# Designing a minibinder for a bacterial SCP2 domain-containing protein

Target sequence: MAKVQYCTPEWLEETARIYASRPEYKEKFKKLSAKVCYRVKAEPEWGIDEDIIFGTFIDQGELKKLAFFNEKDAQKESDYILAATPQEWKRILRKEGKFVGDFLLGKIKLELGSKVGVLGIAPHSGNIVDWLTQVDLQFPDEMSAEERAQYRQRLAAFRRQAGV

Starting binder, 79 residues: GEEGLSEEELFERVKEKMEKYPDVDDDEYEAVIEKIVEELVAEGYDEDEILIILFRETGELADDAPDFEELFREKRRRR

A model of the two together, with the target as the first chain:
């Protein structure tokens, strides 16, 4: 299976299809109701020239939305906005770091929502990571210079077209 | 709180606060925890340390649990 590039529409599209195709996710997340956005902070050395925001909106195990957001819509629609560098998100997605540890150390910043509210979503973090990484992800630091240049242009074009 | 409280001493203080709110619904749980955090902060305890205790004791983290003792020490070194 070819790798899917991090923070691309293909990642979210395939990830949503996987959720819909596997009834165990509804059971795993049956006690989760939260609208969470993740900010991937700009990192030009990784081809990410501006912050990228995507969100997972789950209501009692039903996936309601998996999408990219512009700033205005993220602020309006989400319960939580969690921000970190793409390097920090990669560590978590590769299971080399832990969400709660990074949150409590301040490496993941809560920009919207309550810190106590994060207690309710934290038990699901491992299952969220598992779901989001069912595709085989390629991160920008794993790309050749040519691949990364193309990735940068692809992100810019997609964001322009989608208004995110 | 006074600097120097051990992680376990702070846990006992958090537990004492929780005992004042028996029979809390799942629906009320977050609001009660928020109130407890506010009361402890008003008494001078550090919010970040209170949160570490709360995640340790009520977070249901399983394989995702960090080293809470190290987190507690790290927060005190950075203070």
């Amino acid at each position: 299976m070819a790798k899917v590039q991090y923070c691309t529409p293909e990642w979210l599209e395939e990830t949503a299809r996987i959720y819909a195709s596997r009834p165990e996710y509804k059971e795993k997340f049956k006690k989760l109701s939260a609208k969470v956005c993740y900010r991937v902070k700009a990192e030009p050395e990784w081809g990410i020239d501006e912050d990228i925001i995507f969100g997972t909106f789950i209501d009692q195990g039903e996936l309601k939305k998996l999408a990219f957001f512009n700033e205005k819509d993220a602020q309006k629609e989400s319960d939580y906005i969690l921000a970190a560098t793409p390097q920090e998100w990669k560590r978590i997605l590769r299971k080399e770091g832990k969400f709660v540890g990074d949150f409590l150390l301040g490496k993941i910043k809560l920009e919207l929502g309550s810190k106590v509210g994060v207690l309710g979503i934290a038990p699901h973090s491992g299952n969220i990571v598992d779901w989001l990484t069912q595709v085989d992800l390629q991160f920008p630091d794993e790309m050749s210079a040519e691949e990364r240049a193309q990735y940068r242009q692809r992100l810019a074009a997609f964001r322009r077209q989608a208004g995110v | 709180g006074e600097e120097g409280l051990s992680e376990e001493e702070l846990f006992e203080r958090v537990k004492e606060k929780m005992e004042k709110y028996p029979d809390v619904d799942d629906d009320e749980y977050e609001a009660v925890i928020e109130k407890i955090v506010e009361e402890l902060v008003a008494e001078g305890y550090d919010e970040d340390e209170i949160l570490i205790i709360l995640f340790r004791e009520t977070g249901e983290l399983a394989d995702d649990a960090p080293d809470f003792e190290e987190l507690f020490r790290e927060k005190r070194r950075r203070r």

The site on this SCP2 domain-containing protein is mostly helical. Target residues V100, F103, L104, L105, V116, V118, L119, A122 and P123 offer nonpolar surface, interspersed with glycines that leave the backbone accessible. K98 and K115 supply positive charge, and S114 and S125 supply hydroxyl groups. The binder meets the site with helices 2, 3 and 4 and the loop between the last two.

Every effect on binding described here, like every structure, comes from computation rather than experiment. Each trial edits the reference, meaning the best design so far, and is compared with it.

## 1. L61D

With L61D, in the binder's loop, the modelled interface deteriorates. Leucine rests against target V100 and A122, whereas aspartate finds no lasting partner, and nearby binder residues D63 and D64 lose hydrogen bonds. A short, charged side chain probably makes a poor cover for this nonpolar patch. The starting design remains the reference.

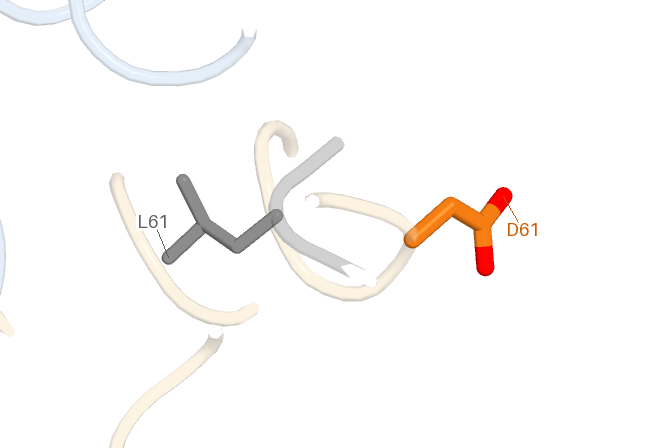
L61D with the old binder laid onto the new pose, old side chain gray and new orange; target residues, blue in close-ups, are too distant to appear here. These views use one predicted model apiece and draw its polar contacts as dashes; the text counts only contacts that most of the models share.

## 2. E30Y+I33V+P66E+K75Y

E30Y+I33V+P66E+K75Y makes the modelled interface deteriorate sharply, and the set is dropped. In the reference, binder E30 and I33 engage the target around S114, V116 and G117, P66 covers V100 and G101, and K75 reaches L104 and L105. The edited binder cannot be placed reliably, so no individual edit can be blamed.

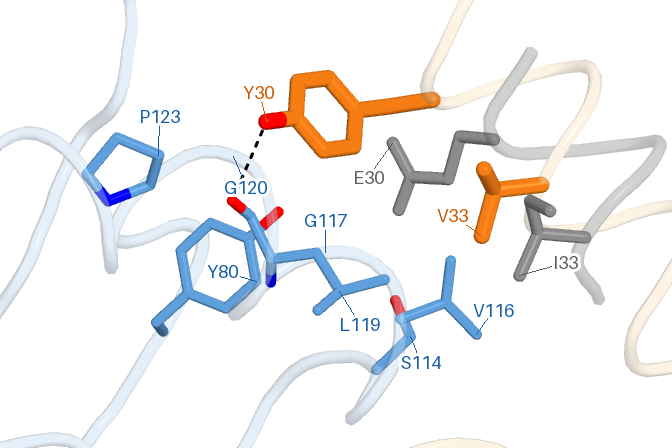
E30Y and I33V, with target residues including S114, V116 and G117.

## 3. R73E

R73E, in helix 4, leaves the modelled interface essentially unchanged. Neither side chain keeps in contact with the target, which probably explains why reversing the charge matters so little. The reference keeps R73.

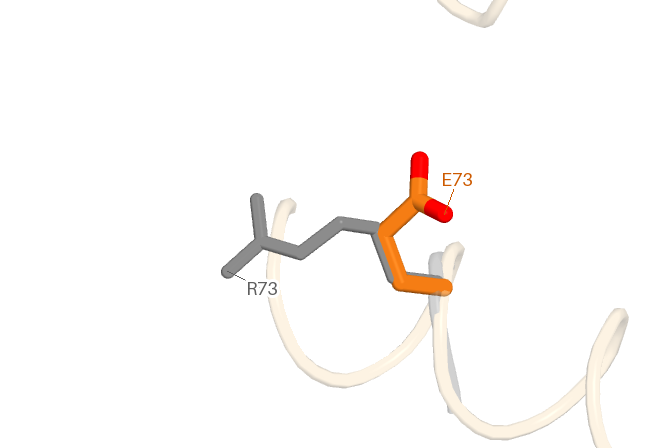
R73E, with no target residue near enough to draw.

## 4. I52V

The modelled interface deteriorates with I52V in helix 3. Valine, one carbon smaller, still meets target L104, but binder D63 and D64 lose hydrogen bonds and K75 no longer lies against target L105. The cost may come from a shift in how this particular binder sits. The edit is not kept.

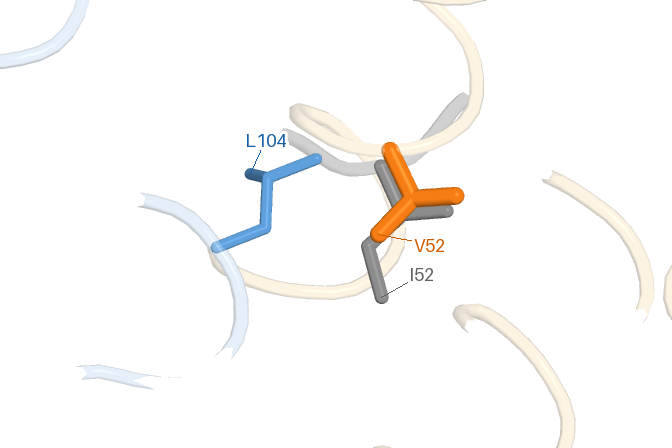
I52V beside target L104.

## 5. E30I

E30I, in helix 2, makes no appreciable difference to the modelled interface. Glutamate hydrogen-bonds to target S114 and the G117 backbone, while isoleucine lies against V116 and G117. Nonpolar contact apparently compensates for the lost hydrogen bonds. The reference stays as it is.

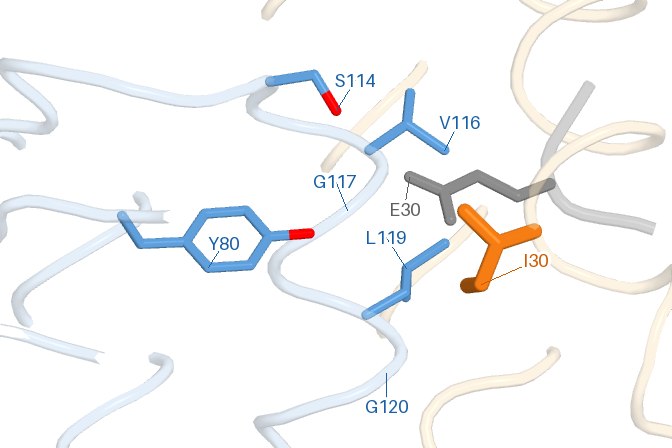
E30I near target S114, V116 and G117.

## 6. D48K

After D48K in helix 3, the modelled interface deteriorates severely. Aspartate forms a salt bridge with target K115; with lysine, no dependable arrangement of the complex emerges. The likely cause is that attraction becomes repulsion. Unlike the reversal at binder position 73, this one involves a direct charged partner. D48 stays.

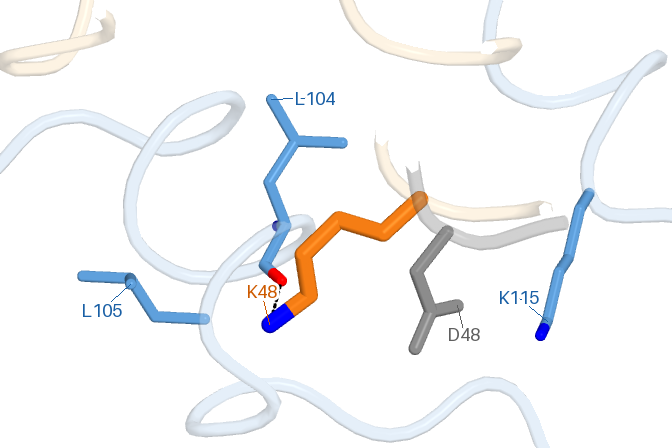
D48K with target L104, L105 and K115.

## 7. K75V

With K75V in helix 4, the modelled interface improves. Lysine hydrogen-bonds to the backbone of target L104 and leans on L105, whereas valine only grazes them. Binder E60 also loses contact with target P123, so the contacts do not explain the gain. One possibility is that confining a flexible, charged side chain beside leucines costs more than its hydrogen bond returns. K75V enters the reference.

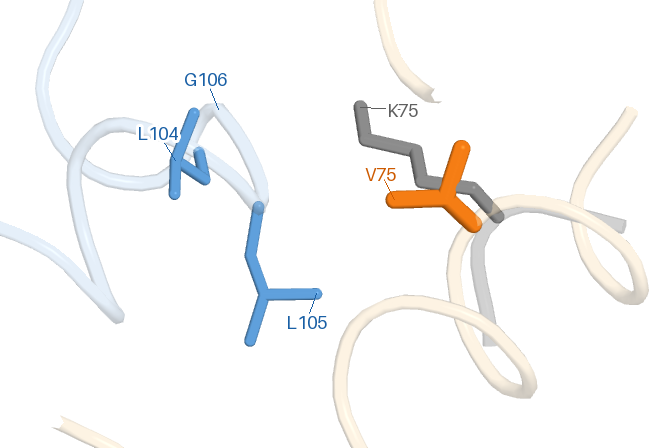
K75V beside target L104, L105 and G106.

## 8. L71Q+V75M

L71Q+V75M, both in helix 4, causes a large deterioration of the modelled interface. Binder L71 normally covers target G101, L104 and L105, with V75 at the margin; the variant's placement is uncertain. Polar glutamine plausibly suits those leucines poorly, though its effect cannot be separated from that of the longer methionine. Neither edit is kept.

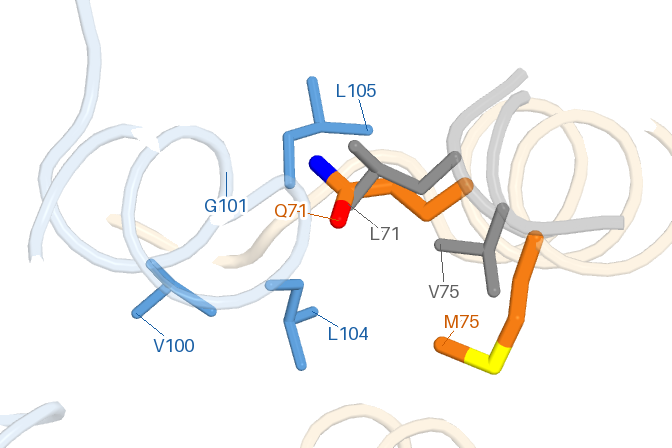
L71Q and V75M with target V100, G101, L104 and L105.

## 9. A62Y

The loop edit A62Y makes the modelled interface deteriorate. Alanine has no stable contact, while tyrosine reaches target V100, A122 and P123. However, binder L61 loses its hold on V100 and A122, and the D63 backbone loses its hydrogen bond to target K98. The ring seems to displace existing interactions, so its new contacts bring no net gain. A62 stays.

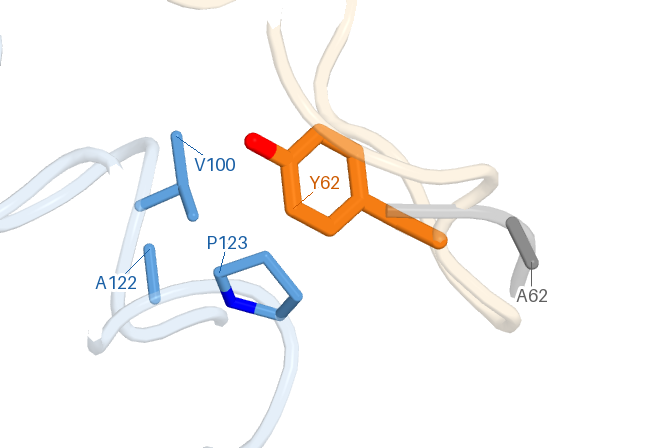
A62Y with target V100, A122 and P123.

## 10. T58A+G59M

The modelled interface improves with T58A+G59M, at the end of helix 3. Position 58 only skims the target before and after. Glycine at 59 brushes target P123, whereas methionine settles onto V100 and A122, taking over from binder L61. Binder D64 gains a hydrogen bond to target S125 and F68 reaches V100, while I52 eases away from L104.

Methionine may cover this patch better from a helix than leucine does from a loop, but alanine, which favors helices, could also contribute. Both edits join the reference.

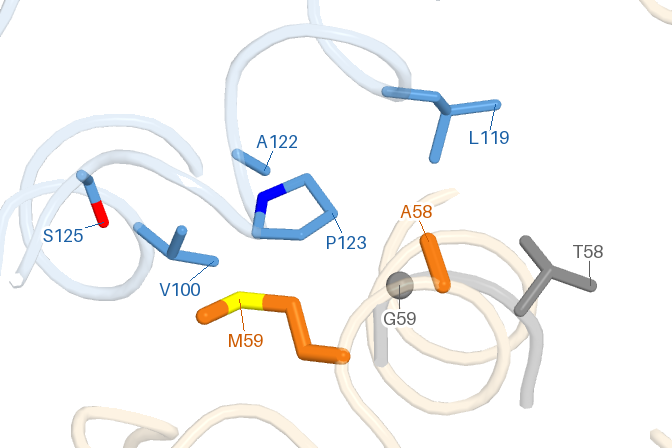
T58A and G59M with target V100, L119, A122, P123 and S125.

## 11. M59P

With M59P, the modelled interface deteriorates greatly. Proline keeps none of methionine's contact with target V100 and A122, and binder F68 also leaves V100. Proline has little reach and lacks the backbone NH used in helical hydrogen bonding, so it may both uncover the patch and distort helix 3. M59 is retained.

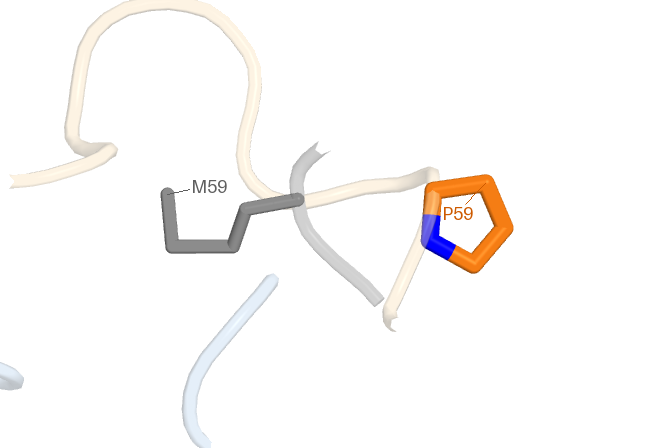
M59P with the old binder laid onto the new pose and no target residue close enough to draw.

## 12. I33R+P66G+E74D+R78K

I33R+P66G+E74D+R78K brings a steep deterioration of the modelled interface. Binder R33 still meets target V116, and K78 preserves the hydrogen bond to the L105 backbone. But G66 gives up proline's contact with V100 and G101, the shorter D74 hardly reaches L105, and D64 loses its hydrogen bonds to S125 and G126. Glycine may loosen the binder's loop, although this trial does not isolate it. The set is discarded.

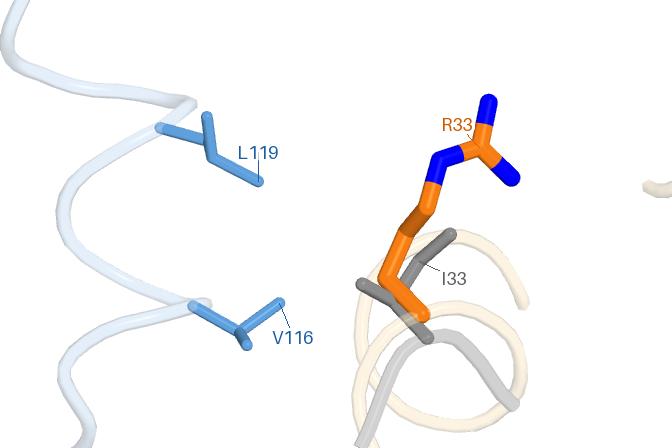
I33R beside target V116 and L119.

## 13. L40M+I52Y

Under L40M+I52Y, the modelled interface deteriorates. Position 40, in helix 2, has no persistent target contact either way, and tyrosine at 52 only brushes target L104, as isoleucine now does. Despite some gains elsewhere, binder A65 loses its backbone hydrogen bond to target K98, and F68 leaves V100. The edited residues' own contacts do not explain the outcome. The reference is unchanged.

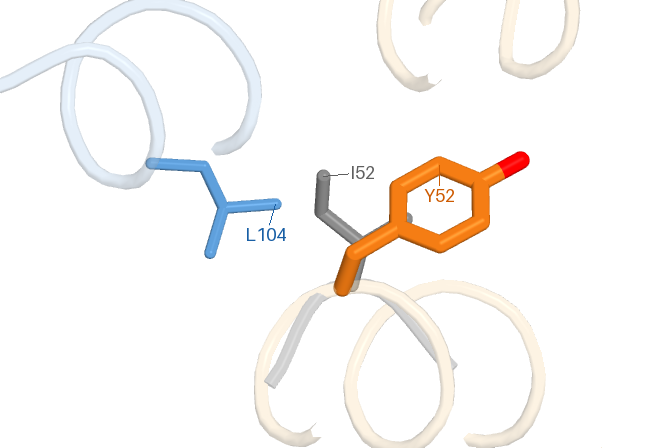
I52Y beside target L104.

## 14. E30D+E34R+M59P+E74R

The modelled interface deteriorates drastically with E30D+E34R+M59P+E74R. In the reference, binder E30 and E34 hydrogen-bond to target S114, M59 covers V100 and A122, and E74 rests on L105. The variant has no trustworthy pose to compare. M59P is very damaging alone and could account for the result, so little can be learned about its companions. None is adopted.

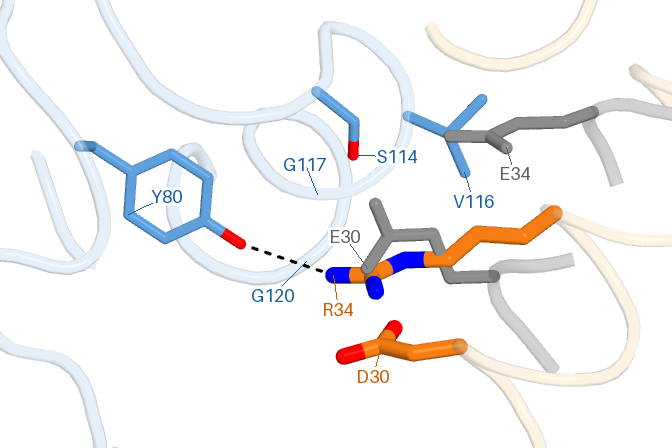
E30D and E34R, with target residues including S114, V116 and G117.

## 15. F11Y+E30I+I52V+L71V

With F11Y+E30I+I52V+L71V, the modelled interface improves. Position 11, in helix 1, makes no sustained target contact, and position 52 remains at the fringe of target L104. Binder I30 covers V116 and G117 without the hydrogen bond to S114, and V71 meets L104 and L105 where leucine meets G101 and L105. Binder F68 gains contact with L104, and the D48 salt bridge to K115, seen in the starting design, is regained.

Earlier, E30I alone is neutral and I52V alone unfavorable. The benefit may therefore come from the other edits or from the changed surroundings. All four pass into the reference.

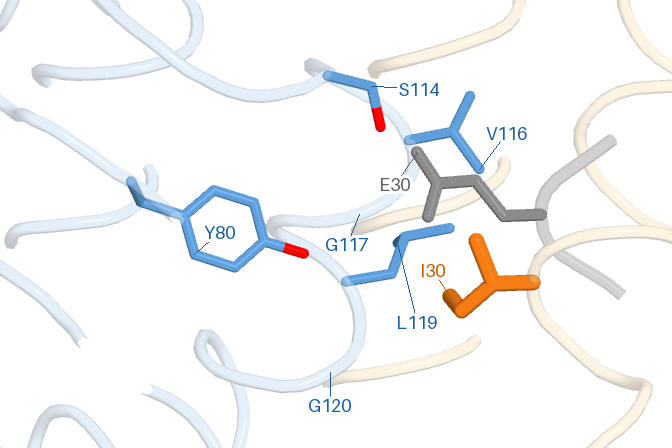
E30I, with target residues including S114, V116, G117 and L119.

## 16. I30E+M59P+V71L+V75R

I30E+M59P+V71L+V75R makes the modelled interface deteriorate heavily. Binder E30 hydrogen-bonds to the target G117 backbone but leaves V116, L71 holds only L105, and neither P59 nor R75 keeps a target contact. Binder L61 moves onto A122 and P123, while D64 loses S125 and G126. Proline is again a likely cause, though the other edits may add to the loss. The reference stands.

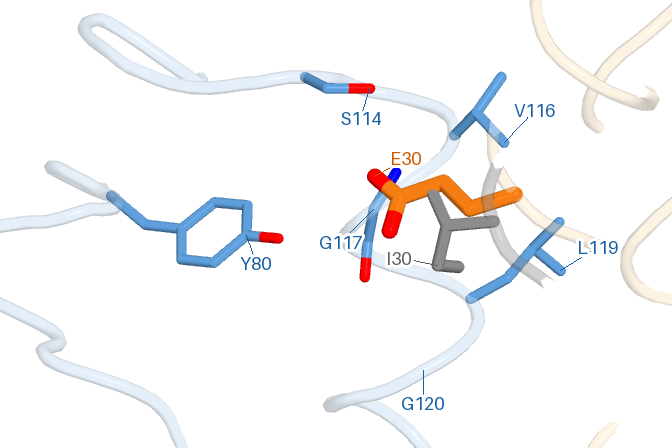
I30E near target S114, V116 and G117.

## The resulting design and what the target wants

The best design comes from trial 15 and carries F11Y+E30I+I52V+T58A+G59M+L71V+K75V. Its modelled interface is far better than the starting one and is predicted with confidence.

Final sequence: GEEGLSEEELYERVKEKMEKYPDVDDDEYIAVIEKIVEELVAEGYDEDEILVILFREAMELADDAPDFEEVFREVRRRR

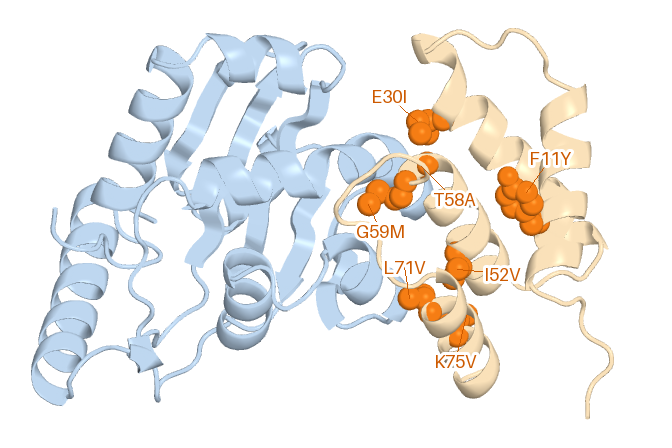
The final complex, with the target pale blue, the binder pale orange and side chains that differ from the start as orange spheres.

The predictions favor broad nonpolar coverage of the target's helices. Binder F55, never edited here, lies at the center against target V100, F103, L104, V118, L119 and A122. Methionine at 59, introduced with A58, covers V100 and A122. Binder P66, F68 and V71 cover the stretch from V100 to L105, while I30, I33 and L54 cover V116, G117 and L119. Valine is preferred to lysine at binder position 75, and position 30 accepts either glutamate or isoleucine.

Around this core, the favored design keeps an acidic residue at 48 opposite target K115. It also has hydrogen bonds from binder E34 to S114, D64 to S125 and G126, the A65 backbone to K98, and R78 to the L105 backbone.

The predictions argue against lysine at 48, proline at 59, aspartate at 61 where it replaces nonpolar contact, and a bulky tyrosine at 62. Glutamine at 71 and glycine at 66 are also suspect, although each is seen only alongside other edits.